Side-chain replacements in an antibody Fv designed against an anti-sigma factor antagonist

The target was an anti-sigma factor antagonist from Micromonosporaceae: MKLSLEVRPGRDCTIVRVGGIVDLVTEPDLRECLQRVMHDGARCIVLDLAGVPKLDSSGLGAIVSTFKLLQQRGGRLCLVSVQPSVRNVFLLTSVDRLLGIYDSVEAAEEDVARELR

The starting Fv, numbered sequentially along each chain, was: VH: EVQLVESGGGLVQPGGSLKLSCAASGFSDGFSIINWVRQAPGKGLEWVARIISIAGIVDTYYADSVKDRFTISRDDSKNTAYLQMNNLKTEDTAVYYCARLSLDTSTGDDYWGQGTLVTVSS VL: QTVVTQEPSLTVSPGGTVTLTCGSSTGAVGEDYIPNWVQQKPGQAPRGLIGSTNNRFSGTPARFSGSLLGGKAALTLSGVQPEDEAEYYCLLQNSLGAVFGGGTKLTVL

Modelled complex:
């Protein structure tokens, strides 16, 4: 099954909305999308996971790899709307201390705006 | 088919060392989370350690009873986790299980190995 | 140090209903701890039944259900079978590690 990937501009970030299950089969599509967004100049990416009911460690690996690339360029990766079914992996792997995890796009954008001031 | 297979158990004297292995196969998510759980004869289950390894980020966690004596590690190329046990005590005598313990629906089901016996005795 | 408390033993008749509970000395189960349930029969390796409070693993009979009751985890067996006679462990997980309870020995008479 293919991921739904929608890219749109945000306030100070590029917003990528993901729909579907992120696993070994689908995570290459997510990784490619994020790499393309970074290549196009995005320094801040907001990854909207509201449509993601399942994300295994392959999917987490894709997200963490993107974070590392952004960090090396002085950029930022934020996660929003993480469903309860996938939240514990982020909380228990120390990833939440590396990434911003927010309840909404608006909350992430507010925090990013605060940092830029 | 998901499998976890422990090896490396045996008889050792107090103060000695052993290294346990947990070979994993059949995981579609790249073998990212492994726990060691032990059970002393006639006793309950005791969680020992956890390693989480995803995209080069490695987190390790230990029960207080084994902290500073045991080290959990992994070799991604062999899809294998290890438990290095140093300064072993008689109370470390147990069957040691390798397990993947579910955190949410995305991490899937629990999986348990069959265990490997460690006996610490004079 | 967190202590996880379970009933030491319970008895139920075949076809009956029983609920096992699991509490923590240092927090509310379901908020501060992720509860899992594990079954072990004599001479066998442990077997996972339920994770993340109420997520039944594949192969777990439908008569097993998990829930939260008043800050504790609960495992309910409805229509108990003789093969359900076993020891049941609660596992509470958080960001610092995990702790097993002492186990409940379930006797089916």
């Amino acid at each position: 099954m293919k991921l739904s990937l929608e890219v749109r501009p945000g306030r100070d970030c590029t917003i990528v909305r993901v729909g579907g299950i992120v696993d070994l089969v689908t995570e290459p599509d997510l990784r490619e999308c994020l790499q393309r967004v970074m290549h196009d100049g995005a320094r801040c990416i907001v990854l909207d996971l509201a449509g993601v009911p399942k994300l295994d460690s392959s999917g987490l690996g894709a997200i963490v790899s993107t974070f590392k690339l952004l960090q090396q360029r002085g950029g930022r990766l934020c996660l929003v709307s993480v469903q309860p079914s996938v939240r514990n992996v982020f909380l228990l792997t120390s990833v939440d201390r590396l990434l911003g995890i927010y309840d909404s796009v608006e909350a992430a954008e507010e925090d990013v705006a605060r940092e830029l001031r | 088919e998901v499998q976890l297979v422990e090896s490396g158990g045996g008889l050792v004297q107090p103060g000695g060392s052993l290294k346990l292995s947990c070979a994993a196969s059949g995981f579609s998510d790249g073998f990212s989370i492994i726990n060691w759980v032990r059970q002393a004869p006639g006793k309950g289950l005791e969680w020992v350690a956890r390693i989480i390894s995803i995209a080069g980020i490695v987190d390790t966690y230990y029960a207080d009873s084994v902290k500073d004596r045991f080290t959990i590690s992994r070799d991604d190329s062999k899809n294998t986790a290890y438990l290095q046990m140093n300064n072993l005590k008689t109370e470390d005598t147990a069957v040691y299980y390798c397990a993947r313990l579910s955190l949410d629906t995305s991490t899937g089901d629990d999986y348990w190995g069959q265990g490997t016996l460690v006996t610490v005795s004079s | 140090q967190t202590v996880v408390t379970q009933e030491p033993s319970l008895t139920v008749s075949p076809g009956g209903t029983v609920t096992l509970t699991c509490g923590s000395s240092t927090g509310a189960v379901g908020e501060d701890y992720i509860p899992n349930w594990v079954q072990q029969k004599p001479g066998q390796a442990p077997r996972g039944l339920i994770g993340s409070t109420n997520n039944r693993f594949s192969g777990t009979p439908a008569r097993f259900s998990g829930s939260l009751l008043g800050g504790k985890a609960a495992l309910t067996l409805s229509g108990v079978q003789p093969e359900d006679e076993a020891e049941y462990y609660c596992l509470l997980q958080n960001s610092l590690g995990a702790v097993f309870g002492g186990g409940t020995k379930l006797t089916v008479l």

All structures and outcomes were predicted rather than measured, and real binding may differ.

The first variant, heavy-chain I52V in CDR-H2, decreased predicted affinity, and the starting design remained the reference. The isoleucine had packed against target T93. Valine is one carbon shorter and may have reached it less well, but its placement was too uncertain to confirm this.

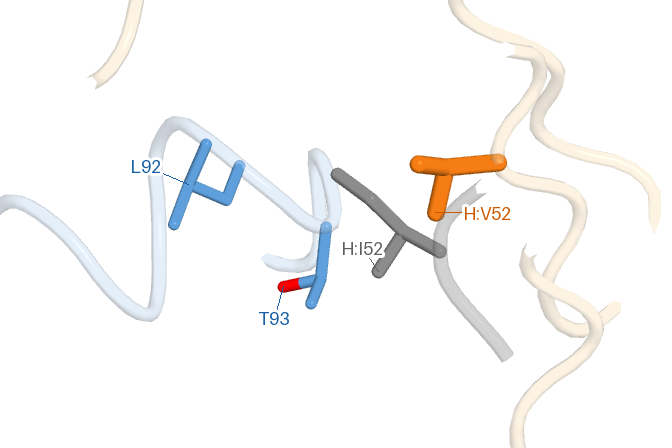
Heavy-chain I52V with target L92 and T93, showing the old side chain in gray, the new in orange and target residues in blue. Only one of the repeated predictions is pictured each time, with dashes for its possible hydrogen bonds; the text goes by what most predictions agree on, which may be fewer bonds.

Heavy-chain A55E in CDR-H2, together with L101F and L103F in CDR-H3, increased predicted affinity and gave a new reference. Heavy-chain F103 kept a backbone hydrogen bond to target N88 and added packing against N88, V89 and L92. Heavy-chain E55 preserved alanine's contacts with target G61, V64 and K68, while position 101 still made no lasting contact. Covering hydrophobic surface with an aromatic ring plausibly helped, although no replacement was tested alone and nearby hydrogen bonds also changed.

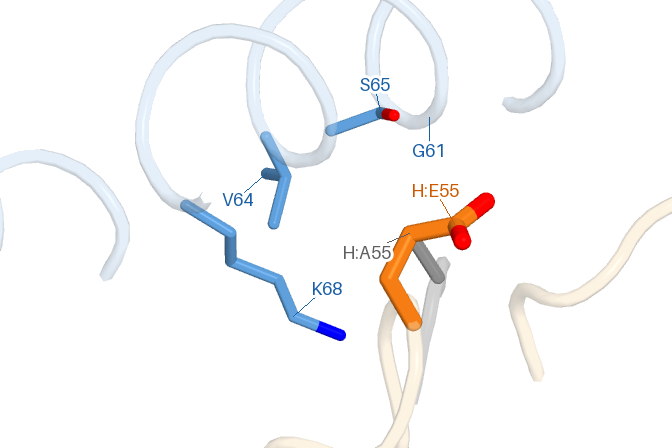
Heavy-chain A55E with target G61, V64, S65 and K68.

With heavy-chain F31V in CDR-H1, predicted affinity increased, and the replacement was carried forward. Phenylalanine had found no consistent partner, whereas valine rested against target S57. The compact side chain apparently fitted this spot better, even though heavy-chain F103 lost its backbone hydrogen bond to target N88.

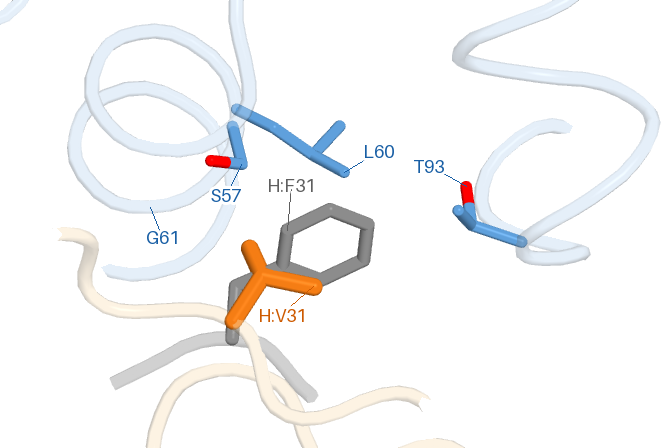
Heavy-chain F31V with target S57, L60, G61 and T93.

Light-chain I34K in CDR-L1 decreased predicted affinity and was dropped. Isoleucine had packed against target N88 and L92, but lysine only grazed N88. Exchanging a hydrophobic partner of that leucine for a charge probably cost more than a new hydrogen bond between heavy-chain R100 and target S57 returned.

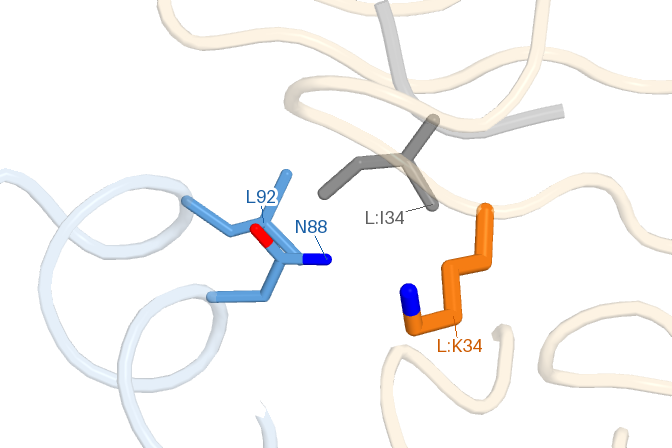
Light-chain I34K with target N88 and L92.

In the same loop, light-chain E31S left predicted affinity essentially unchanged, so the reference stood. Neither residue engaged the target steadily, consistent with the charge mattering little here.

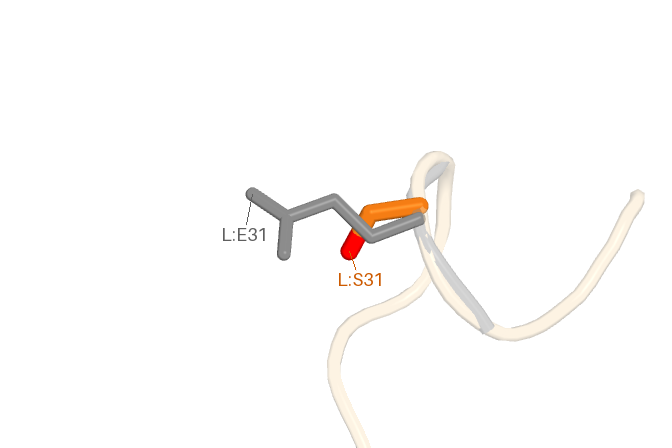
Light-chain E31S, with no target residue near enough to be drawn.

Light-chain S95M in CDR-L3 caused a large decrease in predicted affinity and was rejected. Serine had lain in loose contact with target L91, L92, S94 and R97, and methionine brushed only the leucines. Such marginal contacts hardly explained the size of the effect, though the site may have lacked room for a long, nonpolar side chain.

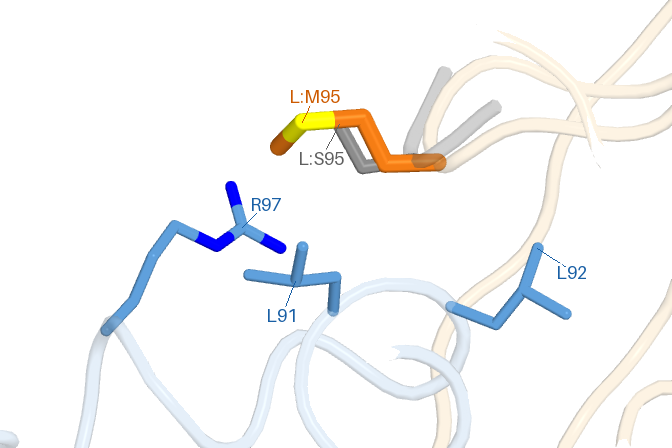
Light-chain S95M with target L91, L92 and R97.

The next variant combined heavy-chain E55H and T105E, the latter in CDR-H3, with light-chain N94I in CDR-L3. Predicted affinity decreased sharply, and the reference was retained. Histidine lacked the glutamate's packing against target S65, while heavy-chain D29 lost its hydrogen bond to target S57 and heavy-chain I54 left target L60. Light-chain position 94 stayed peripheral. New salt bridges, from heavy-chain E105 and D59 to target K54 and R97 respectively, evidently did not compensate, and the decrease could not be assigned to one replacement.

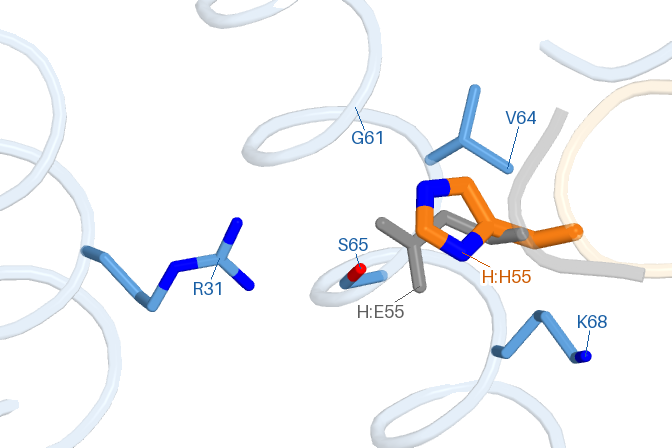
Heavy-chain E55H with target R31, G61, V64, S65 and K68.

Heavy-chain R50K in CDR-H2 greatly increased predicted affinity, and this variant became the reference. Arginine had merely skimmed target L92, whereas lysine formed a hydrogen bond to target S94. Heavy-chain I33 took over from I54 against target T93, and the heavy-chain framework residue Y61 traded its hydrogen bond to target S94 for packing against S94 and R97. Heavy-chain D29 also lost its hydrogen bond to target S57. Lysine keeps the positive charge in a smaller terminal group, which may have let the surrounding residues settle more closely.

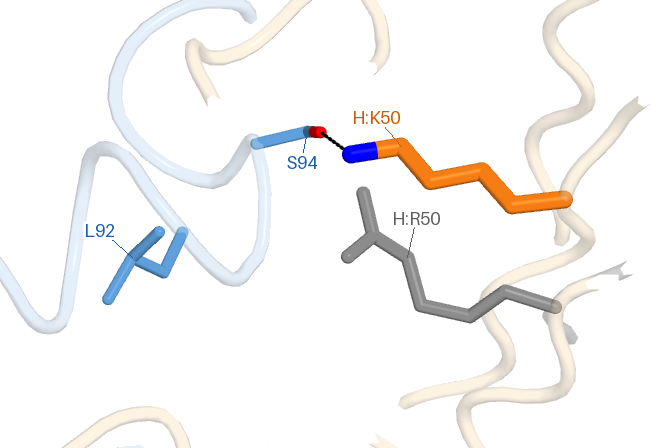
Heavy-chain R50K with target L92 and S94.

Light-chain E31Q made no appreciable difference to predicted affinity and was not adopted. In the current reference, this residue formed a hydrogen bond to target R87 through its backbone. Glutamine did the same, as expected of an interaction that needs no particular side chain.

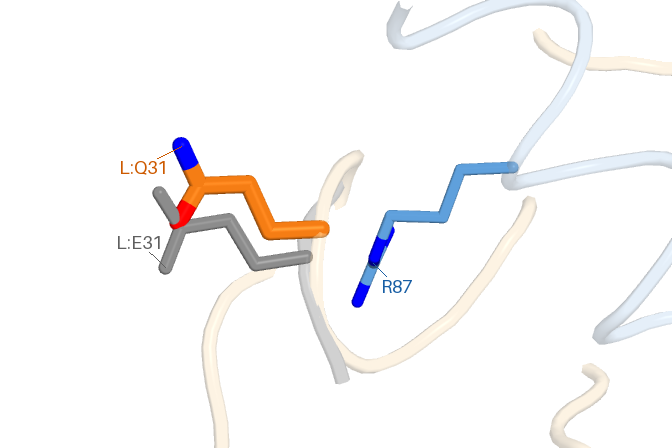
Light-chain E31Q with target R87.

After light-chain I34V, predicted affinity stayed about level, and isoleucine was kept. Valine preserved the packing against target N88 and L92, although heavy-chain I57 lost contact with target V64. Set beside the lysine result, this suggested that hydrophobic character mattered more here than exact size.

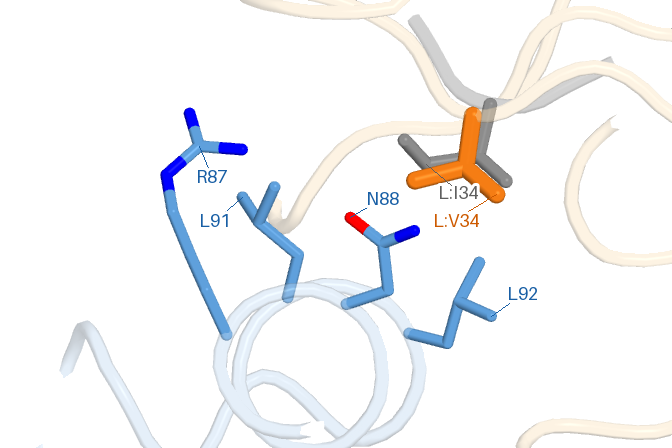
Light-chain I34V with target R87, N88, L91 and L92.

Heavy-chain I54D in CDR-H2 and T107Y in CDR-H3 were then combined with light-chain N94W. Predicted affinity decreased markedly, and the variant was discarded. Isoleucine had lain against target L60 and V64, whereas none of the new residues held a stable contact. The Fv shifted on the target and lost other interactions, including the bond from heavy-chain K50 to target S94. A carboxylate facing a hydrophobic helix surface was a likely cause, but its effect was not isolated.

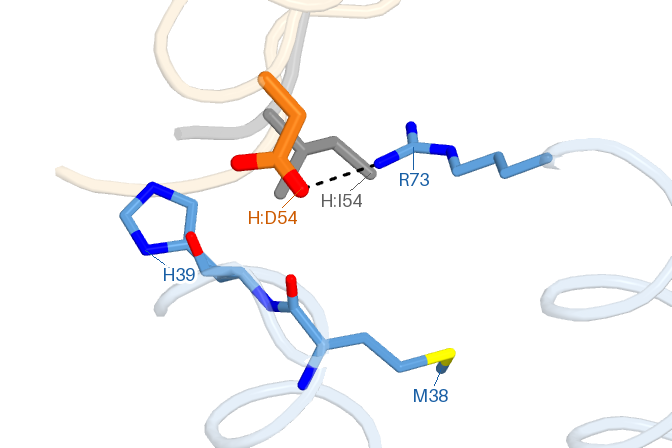
Heavy-chain I54D, with the old binder laid onto the new pose and target M38, H39 and R73 drawn.

Heavy-chain I52S decreased predicted affinity, leaving the reference in place. Serine scarcely reached target T93, against which isoleucine had packed, and heavy-chain I57 parted from target V64. Since valine had also been unfavorable, this position seemed to need isoleucine's bulk, with nonpolar character alone being insufficient.

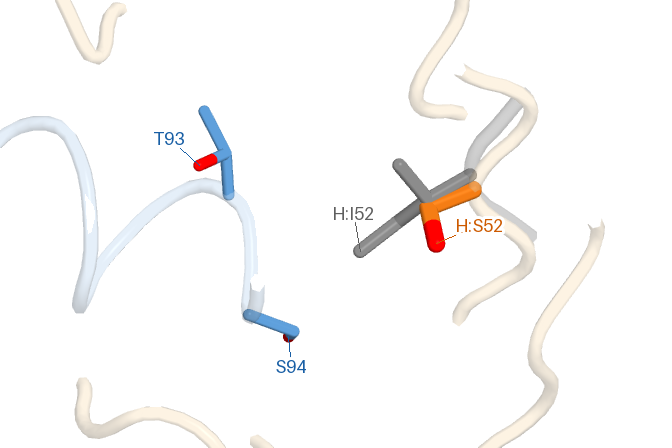
Heavy-chain I52S with target T93 and S94.

A variant carrying heavy-chain I57T in CDR-H2, with F103N and S106I in CDR-H3, showed a steep decrease in predicted affinity and was set aside. Heavy-chain I57 had contacted target V64, F67, K68 and L98, of which threonine retained only L98. Likewise, heavy-chain F103 had spanned target S57, V89, L92 and T93, but asparagine reached only L92. Heavy-chain position 106 switched from target K54 to S57. The smaller, polar residues probably left hydrophobic surface uncovered, though their separate contributions were unknown.

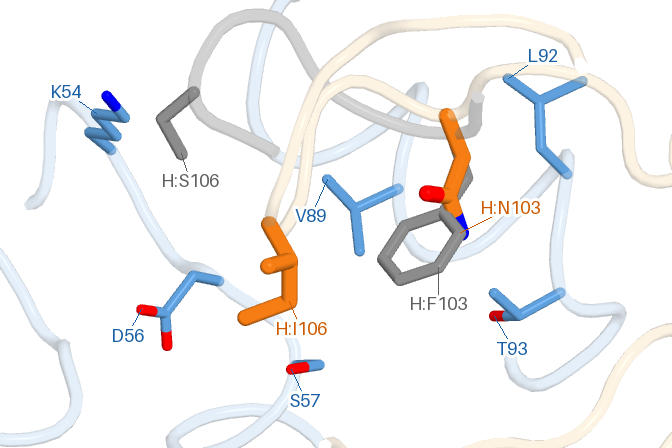
Heavy-chain F103N and S106I with target K54, D56, S57, V89, L92 and T93.

When heavy-chain E55H was joined by light-chain S52W in CDR-L2 and N94W, predicted affinity decreased, and none was kept. Histidine maintained the backbone hydrogen bond to target K68 and packing against G61, but lost V64 and S65. Despite their size, the tryptophans made only glancing contacts, like the residues they replaced. CDR-H3 gained interactions around target D56 and S57, while heavy-chain V31, I57 and Y61 lost packing. Both variants containing this histidine had fared poorly, but each included other replacements.

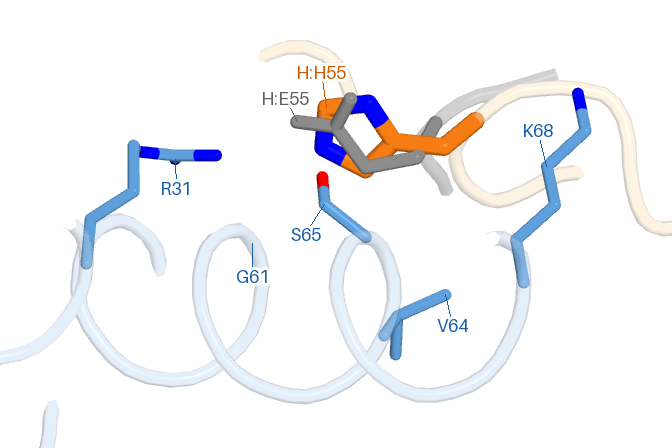
Heavy-chain E55H with target R31, G61, V64, S65 and K68.

Light-chain L96I in CDR-L3 left predicted affinity much as it was and was not retained. Both isomers packed against target R97, apparently offering it a similar nonpolar surface.

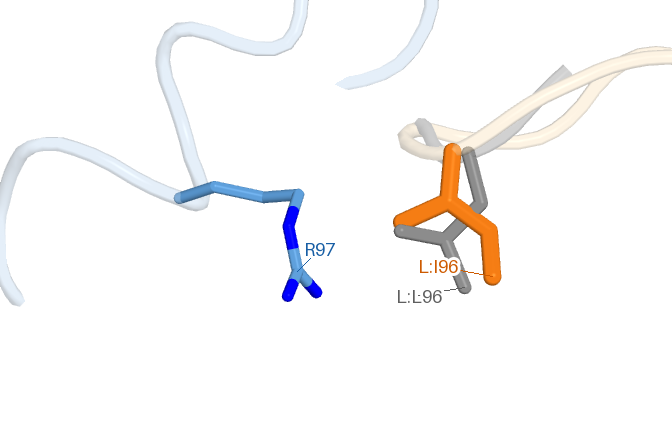
Light-chain L96I with target R97.

The best design overall carried heavy-chain F31V, R50K, A55E, L101F and L103F. Its interface was confidently modelled, and its predicted affinity was greatly increased over the start. Its sequence was: VH: EVQLVESGGGLVQPGGSLKLSCAASGFSDGVSIINWVRQAPGKGLEWVAKIISIEGIVDTYYADSVKDRFTISRDDSKNTAYLQMNNLKTEDTAVYYCARFSFDTSTGDDYWGQGTLVTVSS VL: QTVVTQEPSLTVSPGGTVTLTCGSSTGAVGEDYIPNWVQQKPGQAPRGLIGSTNNRFSGTPARFSGSLLGGKAALTLSGVQPEDEAEYYCLLQNSLGAVFGGGTKLTVL

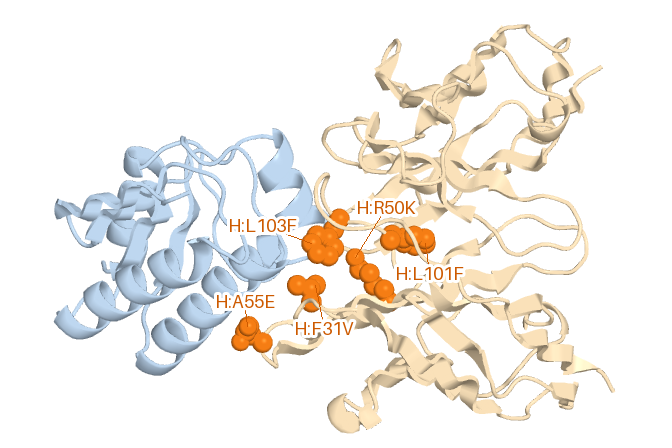
The final complex, with the target in pale blue, the Fv in pale orange and side chains differing from the start as orange spheres.

Taken together, the predictions favored hydrophobic coverage of the target's helices: isoleucine at heavy-chain 52 against target T93, isoleucines at heavy-chain 54 and 57 along target L60, V64, F67 and L98, and phenylalanine at heavy-chain 103 over target V89 and L92. Of these, only position 52 was tested alone, and support for heavy-chain E55 likewise came from combined replacements. Single replacements favored compact valine at heavy-chain 31, lysine at heavy-chain 50 to bond with target S94, and isoleucine or valine at light-chain 34. They also favored serine at light-chain 95, which in the final model formed hydrogen bonds to target S94 and D96. Light-chain 31 and 96 tolerated the replacements tried. The predictions argued against shortening the central heavy-chain hydrophobic residues, placing charges against nonpolar patches, enlarging light-chain 95, or relying on added salt bridges to make up for lost packing.